Q: What is the target, and where is its site?

A: It is a BolA/IbaG family iron-sulfur metabolism protein from Gammaproteobacteria. The binder, a nanobody, faces a mostly helical patch with adjoining loops. All structures and binding effects here are computed, not measured.

Q: The target sequence is: MKTQEIKSVIETSLSTDFVAVESADEVHFYVTVVSTVFEGVPMIKQHKMIKSLFSEAIENESIHAMSLKTYTPEKWRDLSS

The starting nanobody, numbered sequentially rather than by an antibody scheme, is: QVQLVESGGGLVQPGGSLRLSCAASGFTLEYYPMYWVRQAPGKGPEWLSHMLAFSPTGKYTDSVKGRFTISRDNAKNTLYLQMNSLKPDDTAVYYCVAVKLLFGRTEYWGQGTQVTVSS

Co-folded model of the target and the binder:
């Protein structure tokens, strides 16, 4: 898959403050998502929420691996300051 | 197989209320942008309200803001539209729509439920 396709699915499916997708081989992806939907959600569930958007692509091997970094806007701002 | 089944429509007097339900099967509706769309006779579709994936709140067009409330029950895999202060102009067929964005845009529509607001 293309990095822009993954970014677009995330940005269009849920409310986001920031999304970044990087890949050198278009099958292993490094994804950062900043969203209010993560507030009060344990990190393991935050990652599951994002992976659930791509279940079909993971199943058919269009995505081999997705390494996730998920943040609330508050935590993201703290890191960026 | 993806299915959306709307219910709860009917005849109601102006100022009345109705609650529409949309039962989803074959997918988990929380993972998808969900919309309520209405079509009045002789008019194009009006996309009234939506909930994005995982969102606890919805967005609304101005024509229904403050009167209609979209909500989701994830345990029942069901979307709702609470319609208050109904007006004759709200008379339409109401559709539930799920949008799949992976591998291109696909829209899944229910059969619709008729809402008639008349004295």
């Amino acid at each position: 898959m293309k990095t822009q396709e993954i970014k677009s699915v995330i940005e269009t499916s849920l409310s986001t403050d920031f999304v970044a997708v990087e890949s050198a081989d278009e099958v292993h992806f490094y994804v950062t998502v900043v969203s209010t939907v993560f507030e009060g959600v344990p990190m393991i569930k935050q990652h599951k929420m994002i992976k659930s958007l791509f279940s079909e692509a993971i199943e058919n091997e269009s995505i081999h691996a997705m390494s996730l970094k998920t943040y609330t806007p508050e935590k993201w701002r703290d890191l960026s300051s | 197989q993806v299915q959306l089944v709307e219910s709860g429509g009917g005849l109601v007097q102006p100022g009345g209320s109705l609650r529409l339900s949309c039962a989803a099967s074959g997918f988990t509706l929380e993972y998808y942008p969900m919309y309520w769309v209405r079509q009045a006779p002789g008019k194009g579709p009006e996309w009234l309200s939506h909930m994005l994936a995982f969102s606890p709140t919805g967005k609304y067009t101005d024509s229904v803001k403050g009167r209609f409330t979209i909500s989701r029950d994830n345990a029942k895999n069901t979307l709702y539209l609470q319609m208050n202060s109904l007006k004759p102009d709200d008379t339409a067929v109401y559709y539930c729509v799920a949008v799949k964005l992976l591998f291109g845009r696909t829209e899944y529509w229910g059969q619709g439920t008729q809402v008639t607001v008349s004295s």

The first round makes the nanobody edit Leu102Tyr, in CDR3. What happens?

A: Leu102 lies against target Met1, Phe54 and Ala57. The edit brings a large predicted loss, leaving no reliable pose. A bulky, polar-tipped ring may not fit this nonpolar spot.

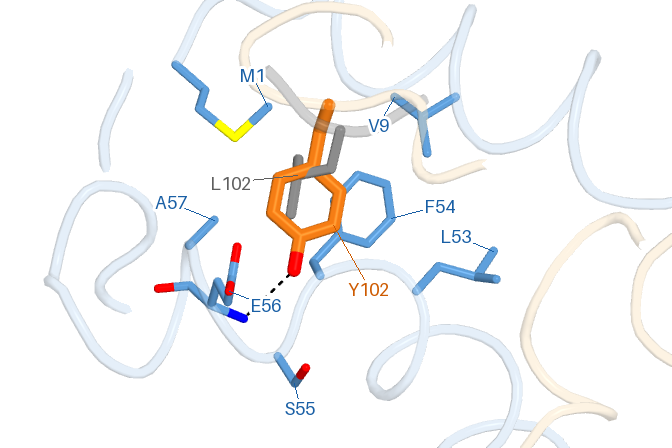
Leu102Tyr near target Met1, Phe54 and Ala57, with the old side chain gray, the new one orange and target residues blue. Throughout, dashed lines are the polar contacts of just the one model drawn; the text follows the consensus of the predictions, so the two can differ.

Q: What about Leu52Pro + Leu102Ile?

A: Leu52, in CDR2, touches target Leu14 and Ser15, while Leu102 sits as described. The calculation strongly disfavors the pair and cannot place the binder confidently. Proline's backbone restriction or isoleucine's branching could be responsible.

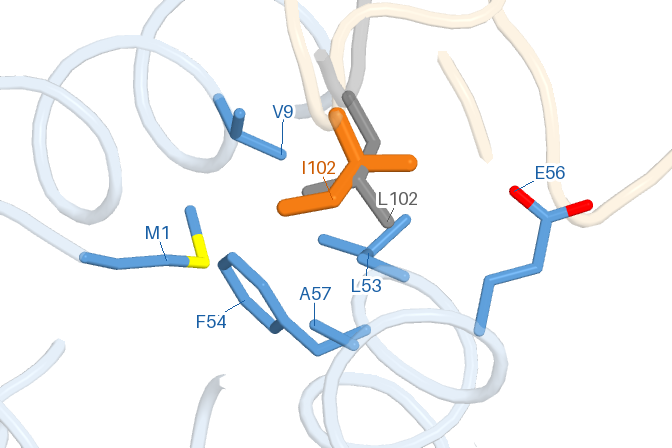
Leu102Ile beside target Met1, Phe54 and Ala57.

Q: And Ala53Val + Leu101Gly?

A: Ala53 forms a backbone-to-backbone hydrogen bond with target Ser13, and Leu101 rests on target Thr12 and Ser13. The modelled interface deteriorates sharply, and the pose becomes uncertain. Valine might crowd that bond, while glycine removes a contacting side chain.

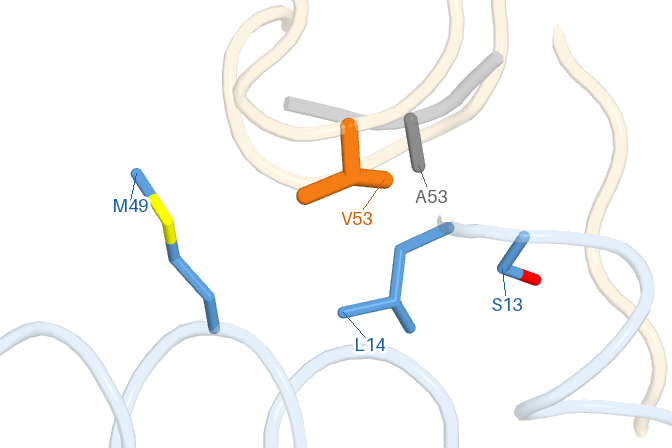
Ala53Val near target Ser13, Leu14 and Met49.

Q: How does Tyr31Lys + Phe54Ile fare?

A: Tyr31, in CDR1, touches target Ser52. The binder's Phe54 covers target Leu14, Val37, Met49 and Leu53. The pair is predicted to be very damaging, with no dependable pose. Two aromatic rings go at once, so neither edit can be singled out.

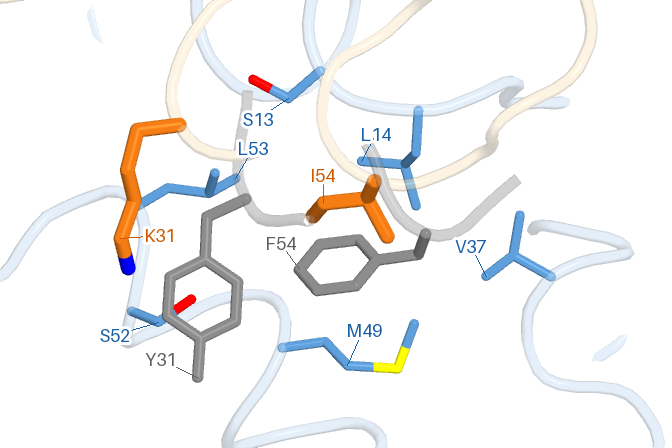
Tyr31Lys + Phe54Ile near target Leu14, Val37, Met49 and Ser52.

Q: What does Tyr32Ser + Phe54Leu do?

A: Tyr32 has no steady target contact, and Phe54 covers that same hydrophobic patch. The modelled interface improves, making this the incumbent, the best design so far.

Ser32 also makes no steady contact, while Leu54 meets target Val37, Phe38 and Met49. Binder Glu30 gains a salt bridge to target Lys45, Tyr31 moves from target Ser52 to Lys45 and Met49, and Leu101 leaves target Ser13. The smaller leucine may let CDR1 settle differently, though this round cannot divide the credit.

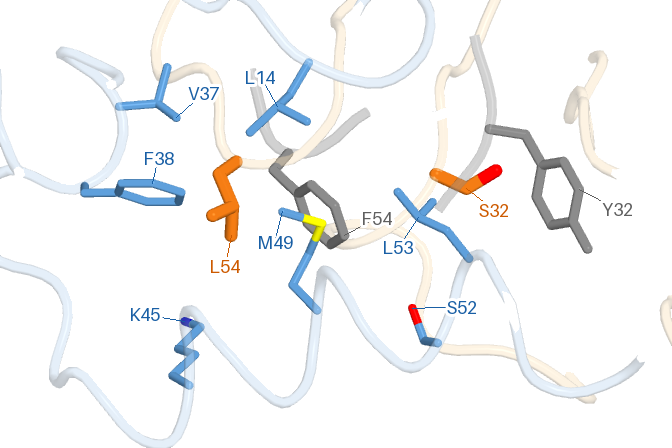
Tyr32Ser + Phe54Leu with target Val37, Phe38, Lys45 and Met49.

Q: On that incumbent, what about Leu54Phe + Pro56Asn?

A: Leu54 touches target Val37, Phe38 and Met49, and Pro56 has no lasting contact. The result is a predicted loss. Asn56 finds no steady partner, phenylalanine resumes its original contacts, Tyr31 returns to target Ser52, and the Glu30 salt bridge disappears. Ser32 is still present, so it apparently cannot hold the new arrangement alone.

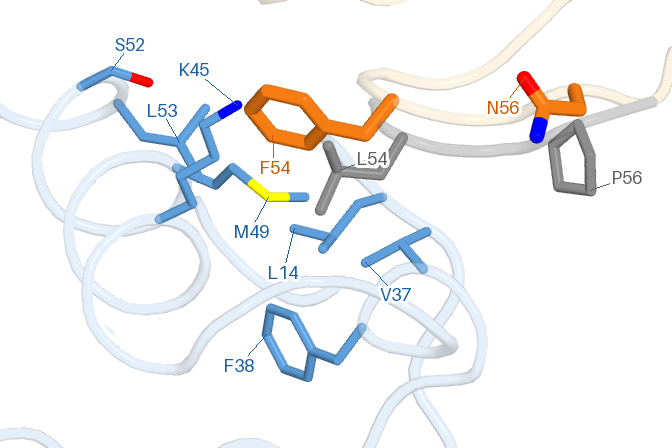
Leu54Phe + Pro56Asn near target Leu14, Val37, Met49 and Leu53.

Q: And Leu54Tyr alone?

A: It replaces the same leucine, beside target Phe38, and is disfavored by the calculation. Tyr54 touches target Val37 and Met49 and hydrogen-bonds to the Met49 backbone, but Glu30 and Tyr31 both lose target Lys45. A ring here seems to cost more at CDR1 than the new bond repays.

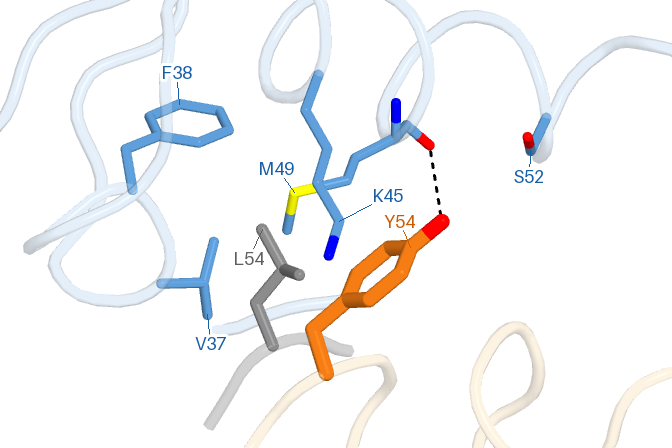
Leu54Tyr with target Val37, Phe38 and Met49.

Q: What follows from Leu52Ile?

A: In the incumbent, Leu52 contacts target Leu14. The predicted loss is large, and no trustworthy pose emerges. The two side chains are equal in size and both hydrophobic, so shape probably matters here.

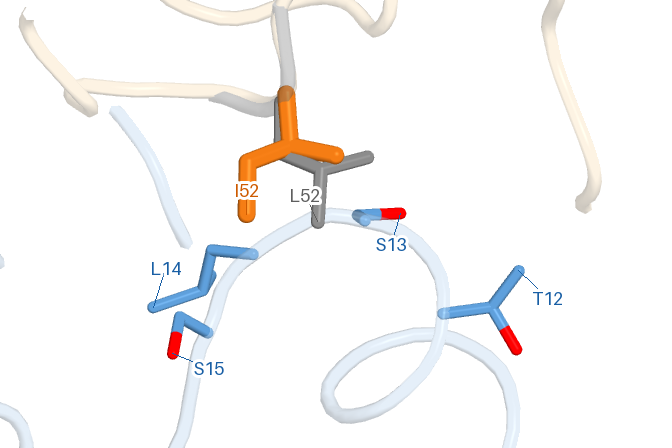
Leu52Ile beside target Leu14 and Ser15.

Q: How about Leu52Phe + Phe103Leu?

A: Leu52 leans on target Leu14, and Phe103 on target Glu56 and Ala57. The calculation heavily disfavors the exchange and leaves the placement unresolved. Added bulk at 52 or lost surface at 103 could explain it.

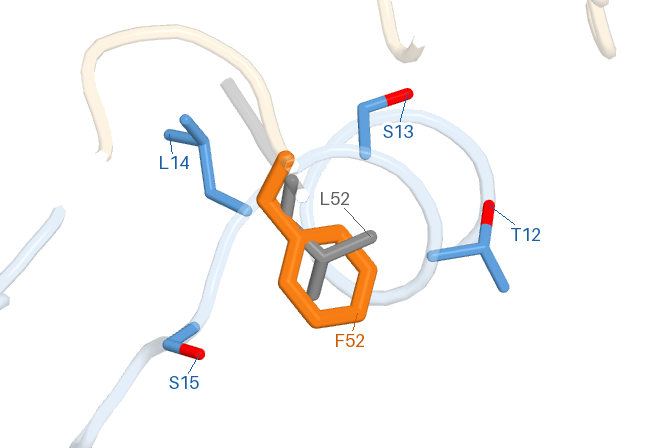
Leu52Phe near target Ser13, Leu14 and Ser15.

Q: And Ser55Lys + Leu102Ile?

A: Binder Ser55 grazes target Val37, and Leu102 contacts target Met1, Phe54 and Ala57. The modelled interface deteriorates severely, with no credible pose. Both designs containing Ile102 fare badly, but each has a second edit, here a charge beside a hydrophobic residue.

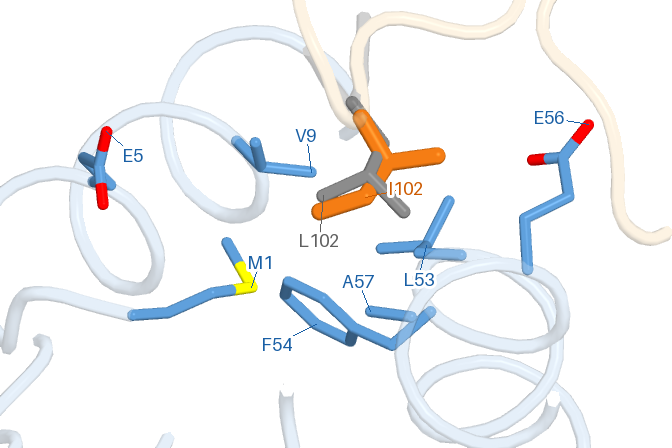
Leu102Ile near target Met1, Phe54 and Ala57.

Q: What happens with Tyr31Pro?

A: Tyr31 now lies along target Lys45, Lys48 and Met49. Proline is predicted to be highly damaging. It touches target Ser52, while binder Leu29 reaches target Glu56, and Glu30 meets target Leu53 and the Ser55 backbone. The salt bridge goes, as do Pro33's contact with target Ser13 and Ala53's with target Met49. Losing the ring and constraining the loop apparently shifts the binder.

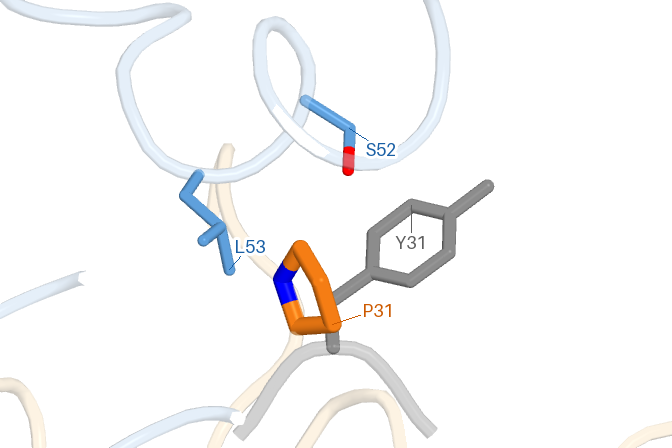
Tyr31Pro near target Ser52 and Leu53, with the old binder laid onto the new pose.

Q: What about Tyr31Ile + Leu101Met?

A: Tyr31 spans those three residues, and Leu101 touches target Val9 and Thr12. A large predicted loss follows. Ile31 keeps only target Met49, and Met101 just brushes leucine's partners. Thinner contact at either position may contribute.

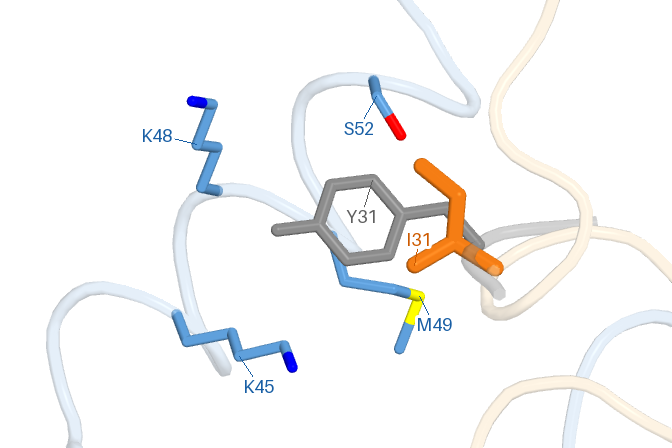
Tyr31Ile with target Lys45, Lys48 and Met49.

Q: And Leu52Phe by itself?

A: Leu52's partner is still target Leu14. The calculation strongly disfavors the edit, and the pose is again unreliable. Phenylalanine, perhaps too bulky, thus suffices for a large loss, so the earlier pairing says little about Phe103Leu.

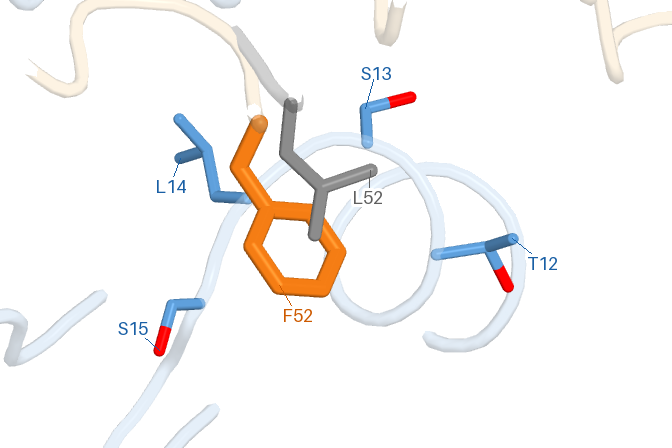
Leu52Phe beside target Leu14 and Ser15.

Q: How does Tyr31Met + Leu54Phe compare?

A: Tyr31 contacts target Lys45, Lys48 and Met49, and Leu54 target Val37, Phe38 and Met49. The modelled interface deteriorates. Met31 sits at target Ser52, Phe54 misses target Phe38, and the salt bridge breaks. This resembles the other designs with a ring at 54, so methionine's share is unclear.

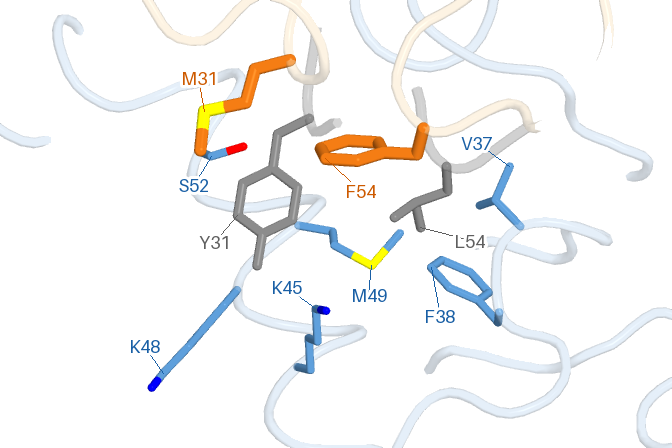
Tyr31Met + Leu54Phe near target Val37, Phe38, Met49 and Ser52.

Q: What does Tyr31Asp do?

A: It puts an acid where the ring meets target Lys45, Lys48 and Met49. The predicted loss is large, with no convincing pose. Despite the nearby positive charges, this spot seems to need a broad surface against the lysines' carbon chains and the methionine.

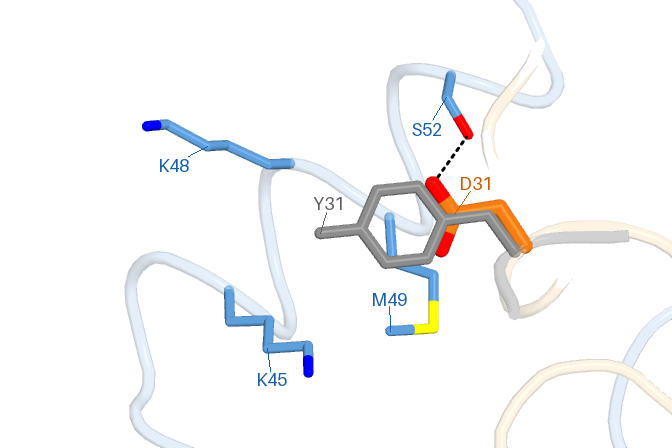
Tyr31Asp near target Lys45, Lys48 and Met49.

Q: And Leu101His?

A: Leu101 rests on target Val9 and Thr12. Histidine is predicted to be advantageous, and this design becomes the incumbent. His101 touches only target Thr12. A compact polar ring may suit that threonine, but the contacts do not explain the gain.

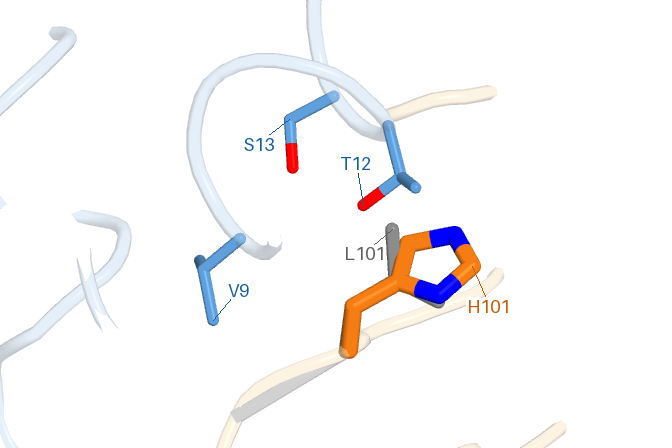
Leu101His with target Val9, Thr12 and Ser13.

Q: From there, what about Leu54Phe + Phe103Tyr?

A: Leu54 contacts target Val37, Phe38 and Met49, and Phe103 target Glu56 and Ala57. The pair gives a predicted loss. Tyr103 keeps target Ala57 and hydrogen-bonds to target Asn60, and His101 gains a hydrogen bond to target Thr12. However, Phe54 trades target Phe38 for Leu14, and CDR1 loses target Lys45, which probably outweighs those bonds.

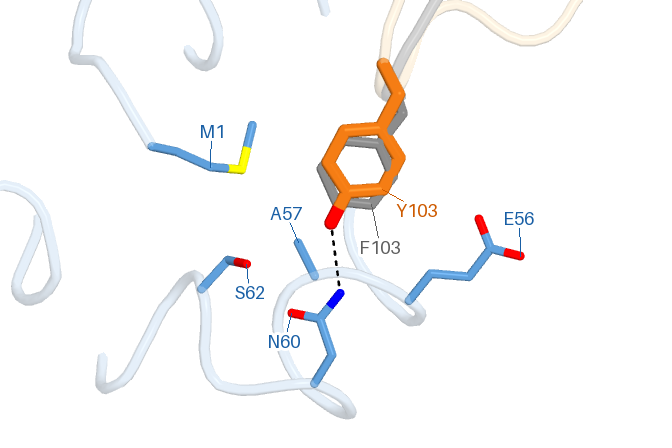
Phe103Tyr near target Glu56, Ala57 and Asn60.

Q: And Leu54Phe + His101Tyr?

A: Leu54 occupies the same patch, and His101 touches target Thr12. The calculation disfavors the combination. Tyr101 reaches target Val9 and Thr12, but Phe54 again trades target Phe38 for Leu14, and CDR1 gives up target Lys45. That recurring pattern points toward position 54, leaving tyrosine's own effect uncertain.

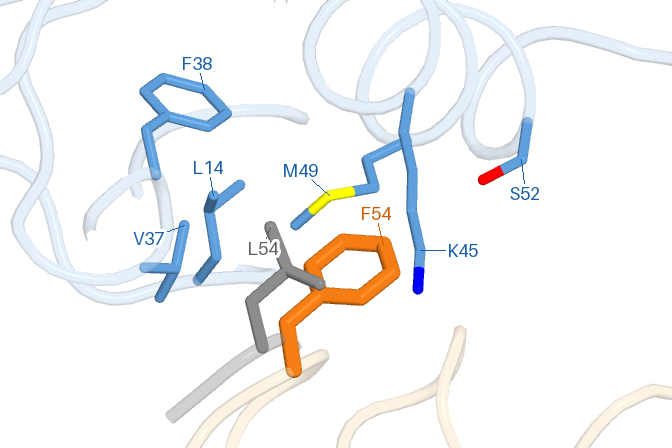
Leu54Phe with target Leu14, Val37, Phe38 and Met49.

Q: What happens with Tyr31Val + Leu52Ala?

A: Tyr31 covers target Lys45, Lys48 and Met49, and Leu52 meets target Leu14. The modelled interface deteriorates greatly, and the binder has no well-defined position. Both edits shrink contacting side chains, and either could be responsible.

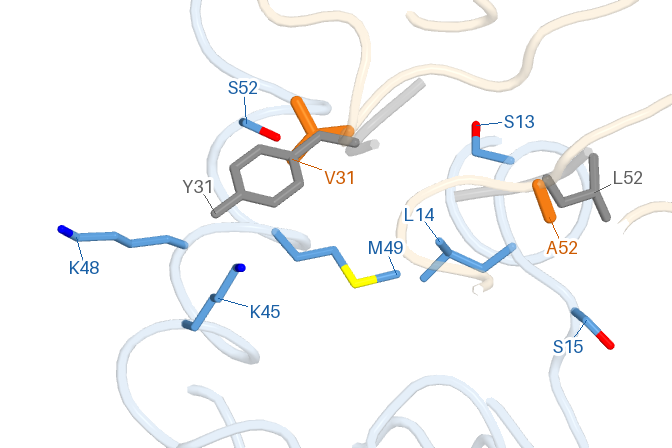
Tyr31Val + Leu52Ala near target Leu14, Lys45, Lys48 and Met49.

Q: Which design is best overall?

A: The one carrying Tyr32Ser + Phe54Leu + Leu101His, which has a confidently modelled interface and a predicted gain over the start.

Its sequence is: QVQLVESGGGLVQPGGSLRLSCAASGFTLEYSPMYWVRQAPGKGPEWLSHMLALSPTGKYTDSVKGRFTISRDNAKNTLYLQMNSLKPDDTAVYYCVAVKHLFGRTEYWGQGTQVTVSS

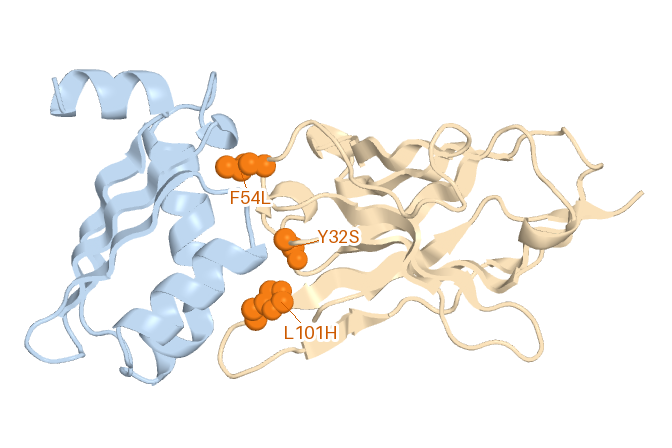
The final complex, with the target pale blue, the binder pale orange and side chains that differ from the start as orange spheres.

Q: What does this target want from a binder?

A: The predictions favor leucine at binder position 54, against target Val37, Phe38 and Met49. With Ser32 present, it accompanies a Glu30 salt bridge to target Lys45 and a Tyr31 ring across target Lys45, Lys48 and Met49. They also favor Leu52 against target Leu14, with Pro33 and the Ala53 backbone meeting target Ser13.

In CDR3, they prefer histidine to leucine at 101, beside target Thr12, and retain hydrophobic Leu102 against target Met1, Phe54, Glu56 and Ala57. Phe103 adjoins it, though that position is never edited alone.

They argue against aromatic rings at 54, isoleucine or phenylalanine at 52, tyrosine at 102, and proline or aspartate at 31. Extra hydrogen bonds do not rescue the modelled designs in which CDR1 loses target Lys45.